Mutating an antibody Fv against an ABM domain-containing protein

A tryptophan on a β-strand, the only one in the site, was the landmark of this surface on an ABM domain-containing protein from the Terrabacteria group. Around it lay helices, strands and loops rich in arginines and acidic residues.

Target sequence: MYGTVARIRPKPGQEKAIVALQEEWSKTRKPKAKGAIAGYLYKLDKKPDEMVLVAVFQDKKTYMANADDPEQDRWYRRFRALLQADPVWEDGEVIAGG

Starting Fv: VH: QVQLQQSGAELVRPGTSVKISCKASGYSLEYFYIGWVKQRPGHGLEWIGDIDPGDGKTNYNEKFKGKATLTADTSSSTAYMQLSSLTSEDSAVYFCATRPFRSRYWGQGTTLTVSS VL: DIQMTQSSSSFSVSLGDRTTITCKASEDISIYLAWFQQKPGNAPRLLISGASNRQTGVPSRFSGSGSGKDYTLSITSLQTEDVATYYCQQMYTDALTFGGGTKLEIK

Predicted starting complex, target first:
């Protein structure tokens, strides 16, 4: 499995909109995104103006295919419009889990 | 692969305007925010602003409002920066760069010389 | 705007040595700090994002660290191709700002 942990800074007052857009991704994009396994959005206790987005794919190939998909880019532009800074992406292999 | 090709060097007189182009190949421009950076000798790098070519929305460094105007034409896959009311302080190398989902690509730079 | 200060404008270092370059933000930028490498006549190259996330194709001898206001780029086992000017950039706001740069030179 392969994916990302991304730190994001939403615009003030946009928490509900970000949640809704993530839920839309899960309903409409995930069935078409080959290899998509899981996505999570964390609200950080110590930095309440930041969130963490976790995405997990079957492998690096399916992860990169989604990242290069024009439909994912269209979704991302809507997501980015709700942020006050570019995300910090940290991509990697899942080497253990439960 | 994405490549950003900028227009050639410009030699212009003070008080005029210039328009620098940045053409993307290998991927559609509409999927990238395009940023612009100024570099004067001995002054390092300054961010000018960026544009979303898909809807034309811009974000400027306050220092460059009124100096720089960013536009894009997705049909020609080209972003533009116009600099107005040129002075010797505008003599610099100007870079375009993507502000991408994952990857960052840079143009080769365009040298602008403003000379009396 | 957030000011980024690189206290040293240049270092002279020997090949194979370890060196560090520092960058200080005027306010807390969490981890929203990037490092760029620039060689004469070339565009800048992104090395590190998010203070510590090394980009694809960047040698493992480059590492970044820090949070809050204070950040460090470390280069171990310096190579000839590492001679360049290094810039930090805050990415905490869309009003991006760069540090003044630190030039590495060979002794």
């Amino acid at each position: 499995m392969y994916g990302t942990v991304a730190r994001i800074r939403p615009k003030p007052g946009q928490e509900k909109a970000i949640v809704a857009l993530q839920e839309e991704w899960s309903k409409t994009r995930k069935p078409k995104a080959k290899g998509a396994i899981a996505g999570y959005l964390y609200k950080l206790d110590k930095k309440p103006d930041e969130m963490v987005l976790v995405a997990v794919f079957q492998d690096k190939k399916t992860y990169m295919a989604n990242a290069d998909d024009p439909e994912q880019d269209r979704w991302y532009r809507r997501f980015r419009a709700l942020l006050q800074a570019d995300p910090v992406w940290e991509d990697g292999e899942v080497i253990a889990g439960g | 692969q994405v490549q950003l090709q900028q227009s050639g060097a410009e030699l212009v007189r003070p008080g005029t305007s210039v328009k620098i182009s940045c053409k993307a190949s290998g991927y559609s421009l509409e999927y990238f925010y395009i940023g612009w950076v100024k570099q004067r000798p001995g002054h390092g790098l300054e961010w000018i602003g960026d544009i979303d070519p898909g809807d034309g929305k811009t974000n400027y460094n306050e220092k460059f409002k009124g100096k720089a105007t960013l536009t894009a034409d997705t049909s020609s896959s080209t972003a533009y920066m116009q600099l107005s009311s040129l002075t010797s302080e505008d003599s610099a190398v100007y870079f375009c760069a993507t502000r991408p989902f994952r990857s960052r690509y840079w143009g080769q730079g365009t040298t602008l010389t403003v000379s009396s | 705007d957030i000011q980024m200060t690189q206290s040293s404008s240049s270092f002279s270092v020997s090949l194979g040595d370890r060196t560090t370059i520092t960058c200080k933000a005027s306010e807390d930028i969490s981890i929203y700090l990037a490092w760029f490498q620039q060689k004469p006549g070339n565009a800048p190259r992104l090395l590190i994002s998010g203070a510590s996330n090394r980009q694809t194709g960047v040698p493992s001898r480059f590492s970044g660290s820090g949070s809050g206001k204070d950040y460090t780029l470390s280069i171990t086992s310096l190579q000839t191709e590492d001679v360049a000017t290094y810039y930090c950039q805050q990415m905490y706001t869309d009003a991006l700002t760069f540090g003044g740069g630190t030039k590495l030179e060979i002794k």

All structures were computed, and each effect on binding was a model's estimate rather than a measurement. Antibody residues are marked HC (heavy chain) or LC (light chain) and numbered sequentially along each chain; unmarked residues are the target's. Each design was made from the best so far, the parent sequence, and compared with it.

1. HC D52N/F101Y with LC M91F gave a predicted gain in binding. In CDR-H3, HC Tyr101 kept the phenylalanine's contacts with Ala67, Tyr76 and Trp89 and added Gln72, though a backbone hydrogen bond to Trp89 disappeared. LC Phe91, in CDR-L3, reached Val88 as well as Asp86. The broader packing may have outweighed the salt bridge to Arg77 lost with HC Asp52 in CDR-H2. All three mutations were kept.

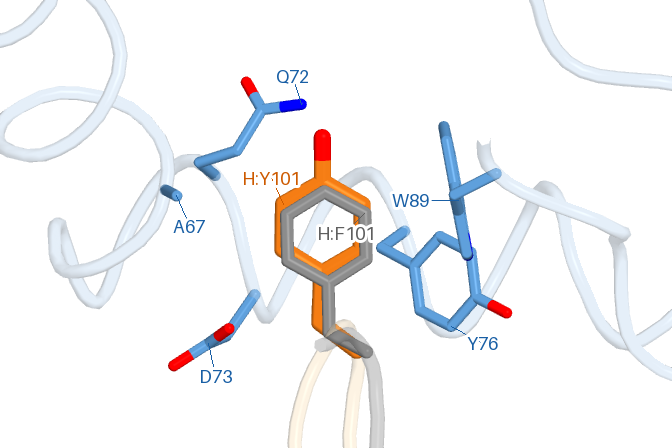
HC F101Y is shown near Gln72, Tyr76 and Trp89, with the old side chain gray, the new one orange and target residues blue. These views use one predicted model apiece and draw its polar contacts as dashes; the discussion ignores those that don't recur across predictions.

2. HC R102K with LC S52E left predicted binding about the same. Like the arginine, HC Lys102 hydrogen-bonded to Tyr63, lay against Trp89 and paired with Asp91, suggesting that either cation suited this spot. LC position 52 had no lasting target contact before or after. The parent sequence stood.

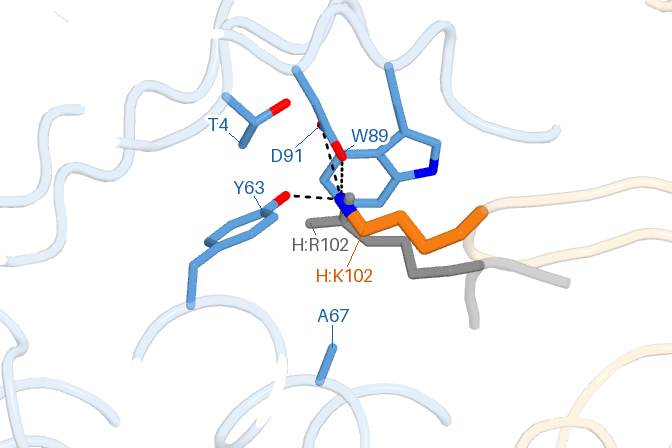
HC R102K is shown with Tyr63, Trp89 and Asp91.

3. LC G50A/D94V was predicted to bind far worse and was dropped. LC Gly50 had grazed Val88, and LC Asp94 had formed a salt bridge with Arg80. The mutant could not be placed reliably on the target, so either the lost charge pair or crowding by the added methyl remained only a possible cause.

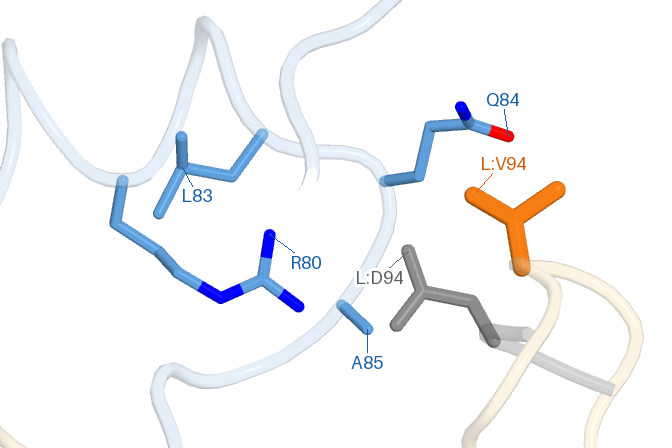
LC D94V is shown with Arg80, Gln84 and Ala85.

4. HC Y33Q/Y101F with LC Y92E produced a predicted loss, and the parent sequence stayed. In CDR-H1, HC Gln33 gave up the tyrosine's contact with Arg80, while HC Phe101 no longer reached Ala67 or Gln72. LC Glu92 replaced a hydrogen bond to Arg9 with a salt bridge, apparently too little to offset the reduced packing.

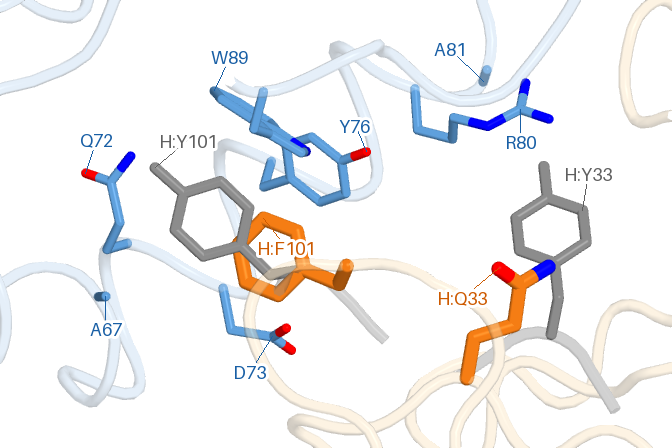
HC Y33Q/Y101F is shown with Ala67, Gln72, Arg80 and Trp89.

5. HC Y33F/P100R was predicted to strengthen binding and became the parent sequence. HC Phe33 still rested against Arg80 without the hydroxyl. Whereas HC Pro100 had made no stable contact, the arginine formed salt bridges with Asp68 and Asp73 and hydrogen-bonded to the Asp68 backbone. Engaging this acidic helical patch was a plausible explanation, although neither mutation was tested alone.

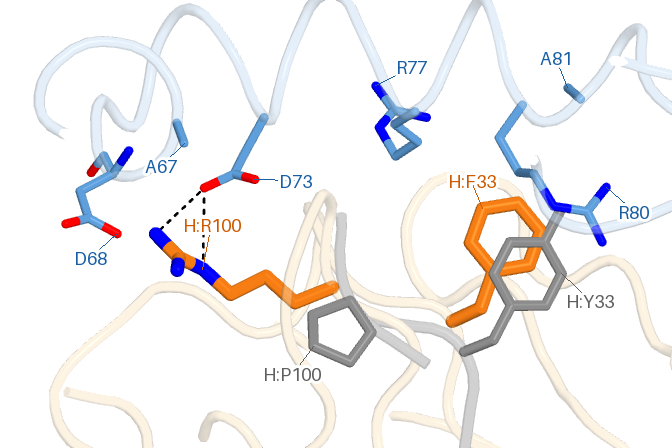
HC Y33F/P100R is shown with Asp68, Asp73 and Arg80.

6. HC N52D with LC F91Q/Y92F was predicted to weaken binding. HC Asp52 recovered its salt bridge to Arg77, but LC Gln91 lost the ring's contacts with Asp86 and Val88 and merely brushed Ala85. LC Phe92 stayed against Arg9 without the side-chain hydrogen bond. The CDR-L3 losses seemed to dominate, and nothing was kept.

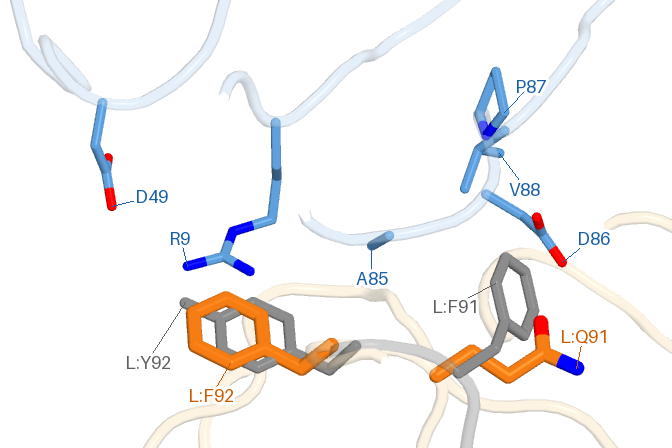
LC F91Q/Y92F is shown with Arg9, Ala85, Asp86 and Val88.

7. HC F33D with LC Y32F brought a predicted gain, and both were carried forward. HC position 33 exchanged packing against Arg80 for a salt bridge with Arg77, which also gained a hydrogen bond to the neighbouring HC Phe32 backbone. In CDR-L1, LC Phe32 added Arg7 to the tyrosine's contacts with Arg9, Ala85 and Val88. Either change could have contributed.

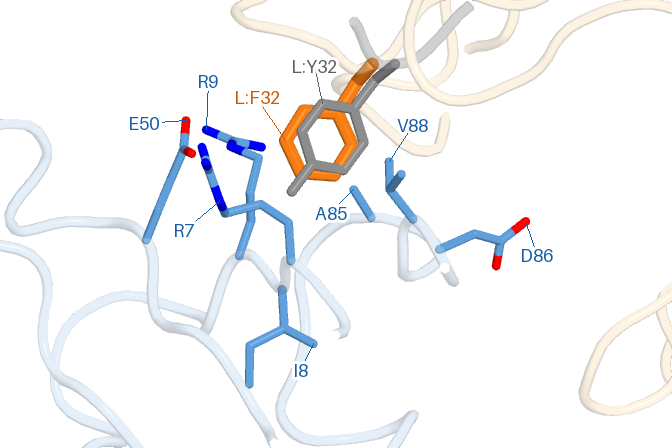
LC Y32F is shown with Arg7, Arg9, Ala85 and Val88.

8. HC Y27R/L29V made little difference to predicted binding and was not retained. HC Arg27 kept the hydrogen bond to the Asp68 backbone, but traded the tyrosine's contacts with Pro70 and Asp73 for packing against Asp68 and a salt bridge to Asp73, perhaps an even exchange. HC position 29 only skimmed Arg77 with either side chain.

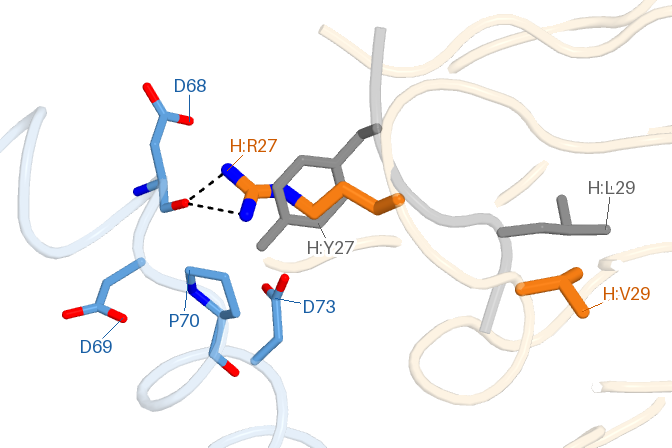
HC Y27R/L29V is shown with Asp68, Pro70 and Asp73.

9. LC S30D/I31V was predicted to bind about as well as the parent sequence, which remained. LC Ser30 had hydrogen-bonded to Glu50; the aspartate paired with Arg7 and Lys47 but brought its negative charge close to Glu50. The shorter LC Val31 largely withdrew from Arg7 and Val88. Repulsion and looser packing may have cancelled the new salt bridges.

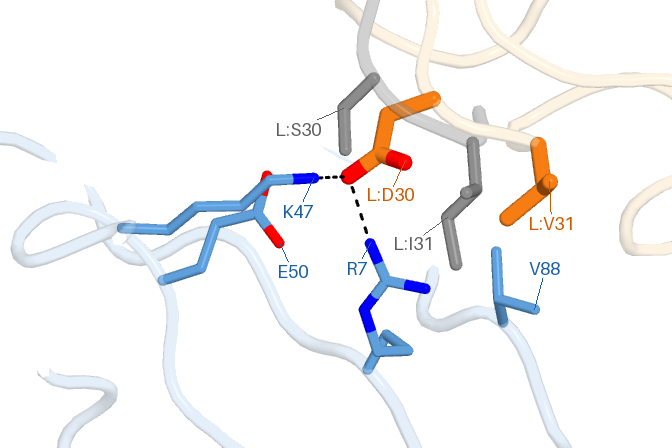
LC S30D/I31V is shown with Arg7, Lys47, Glu50 and Val88.

10. HC F32D with LC S30Q/F91K caused a large predicted loss and was discarded. HC Asp32 lost the backbone hydrogen bond to Arg77, and LC Gln30 lay against Lys47 instead of bonding to Glu50. LC Lys91 paired with Asp86 but left Val88. Stripping water from that charge may have been costly, though the three effects could not be separated.

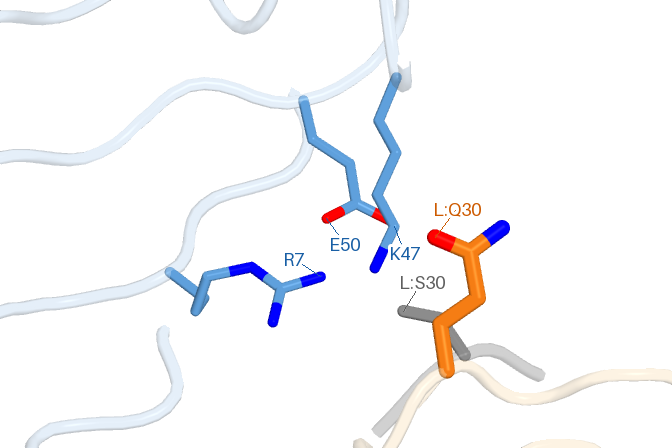
LC S30Q is shown with Arg7, Lys47 and Glu50.

11. HC G54A with LC F91H was roughly neutral for predicted binding, leaving the parent sequence in place. HC position 54 stayed clear of steady contact. LC His91 lost Val88 but remained against Asp86 and hydrogen-bonded to its backbone. Set beside the glutamine and lysine designs, this hinted that a flat ring suited the position, even a polar one.

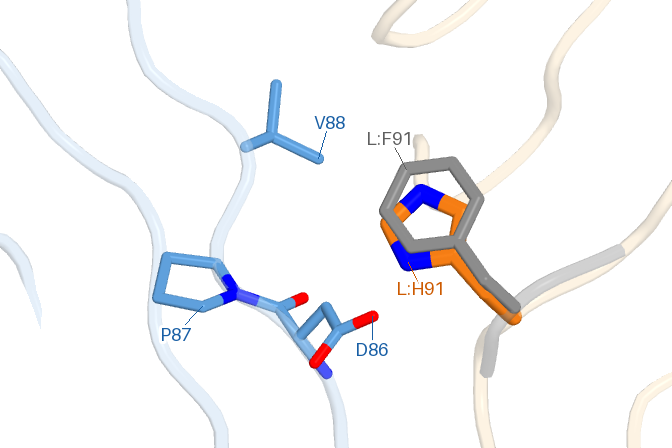
LC F91H is shown with Asp86, Pro87 and Val88.

12. HC Y101K with LC F32W/N53I was predicted to bind better, and all three entered the parent sequence. HC Lys101 surrendered contacts with Gln72, Tyr76 and Trp89 for a salt bridge to Asp73 and a hydrogen bond to the Ala67 backbone. The larger LC Trp32 left Ala85 but spanned Arg7, Ile8, Arg9, Glu50 and Val88 and hydrogen-bonded to the Asp86 backbone. In CDR-L2, LC Ile53 leaned on Glu90, as the asparagine had. No single mutation could be credited.

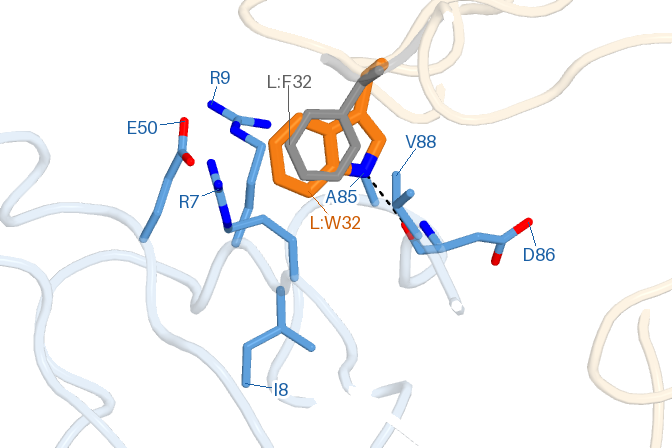
LC F32W is shown with Arg7, Ile8, Arg9, Glu50, Asp86 and Val88.

13. HC Y31F/K101Y/R102K scarcely shifted predicted binding and was set aside. HC Phe31 lost a hydrogen bond to Arg74 but picked up Pro70, and HC Lys102 preserved the Asp91 salt bridge. HC Tyr101 gave up the pairing with Asp73 and returned to Tyr76 and Trp89, suggesting that aromatic packing and charge pairing were comparable options there.

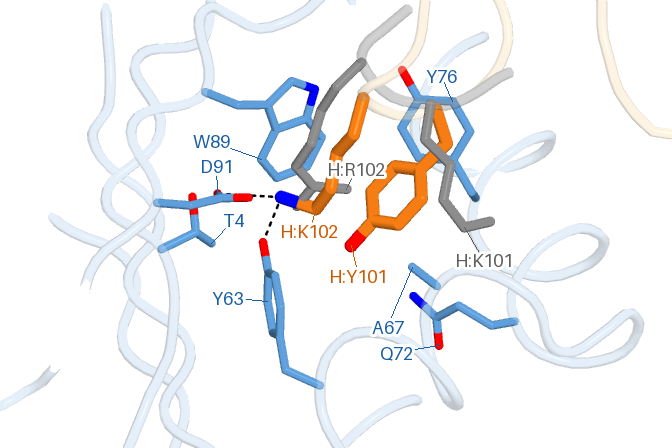
HC K101Y/R102K is shown with Tyr63, Tyr76, Trp89 and Asp91.

14. HC F32L/K101Y with LC W32F yielded no clear predicted change, so the parent sequence held. HC Leu32 lost contact with Asp73 and its backbone bond to Arg77, while HC Tyr101 again swapped Asp73 for Tyr76 and Trp89. LC Phe32 regained Ala85 but gave up Ile8, Glu50 and the Asp86 hydrogen bond. The contacts did not explain why this cost so little, a caution against treating LC Trp32 or HC Lys101 as essential.

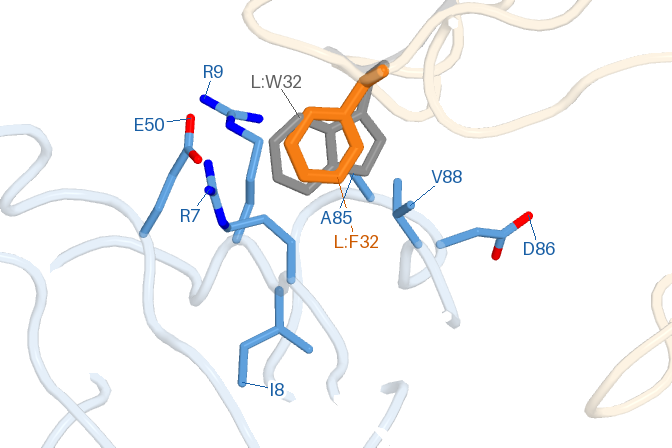
LC W32F is shown with Ile8, Glu50, Ala85 and Asp86.

15. HC D33K/N52H left predicted binding essentially level and was not adopted. HC Lys33 lost the salt bridge to Arg77 and sat near the like-charged Arg80. However, HC His52 kept the asparagine's hydrogen bond to Arg77 and added packing, and HC Asp55 formed its own salt bridge to that arginine, possibly compensating.

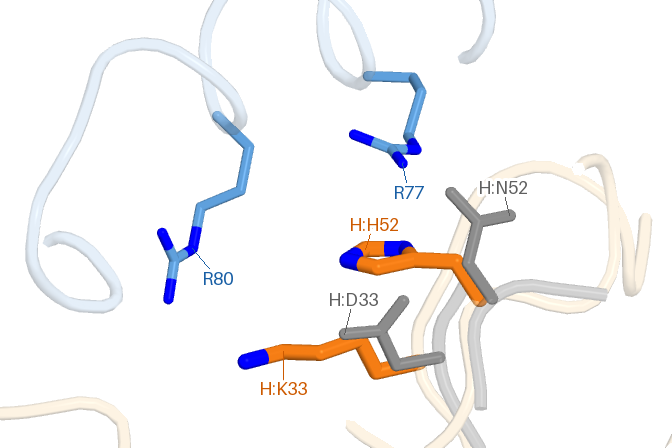
HC D33K/N52H is shown with Arg77 and Arg80.

Design 12 was the best overall, with a confidently modelled interface and far better predicted binding than the start. Relative to the starting Fv, it carried HC Y33D/D52N/P100R/F101K and LC Y32W/N53I/M91F.

Final Fv: VH: QVQLQQSGAELVRPGTSVKISCKASGYSLEYFDIGWVKQRPGHGLEWIGDINPGDGKTNYNEKFKGKATLTADTSSSTAYMQLSSLTSEDSAVYFCATRRKRSRYWGQGTTLTVSS VL: DIQMTQSSSSFSVSLGDRTTITCKASEDISIWLAWFQQKPGNAPRLLISGASIRQTGVPSRFSGSGSGKDYTLSITSLQTEDVATYYCQQFYTDALTFGGGTKLEIK

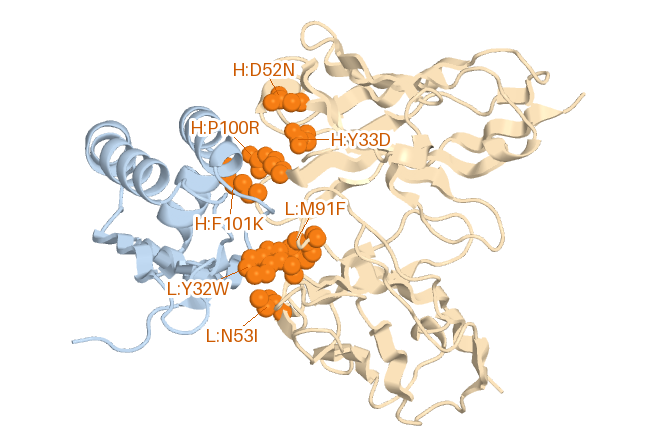
The final complex is shown with the target pale blue, the binder pale orange and side chains that differ from the start as orange spheres.

Against this target, the predictions favored a cationic CDR-H3, with HC Arg99 at Asp86, HC Arg100 at Asp68, HC Lys101 at Asp73 and HC Arg102 at Asp91 beside Trp89. Tyrosine appeared acceptable at HC 101, as did lysine at HC 102. Arg77 was held by the CDR-H1 backbone, HC Asp33 and HC Asn52, though its side-chain partners could vary.

On the light chain, the predictions favored aromatic rings: tryptophan or phenylalanine at LC 32 against Arg7, Arg9 and Val88, phenylalanine or histidine at LC 91, and tyrosine at LC 92 against Arg9. A small polar residue at LC 30 and LC Asp94 opposite Arg80 completed the interface. The changes to avoid, each seen only in combination, were chiefly flexible polar side chains at LC 91, aspartate at HC 32, replacement of LC Tyr92, and LC G50A/D94V. A new salt bridge did not ensure a predicted gain when packing and hydrogen bonds were lost alongside it.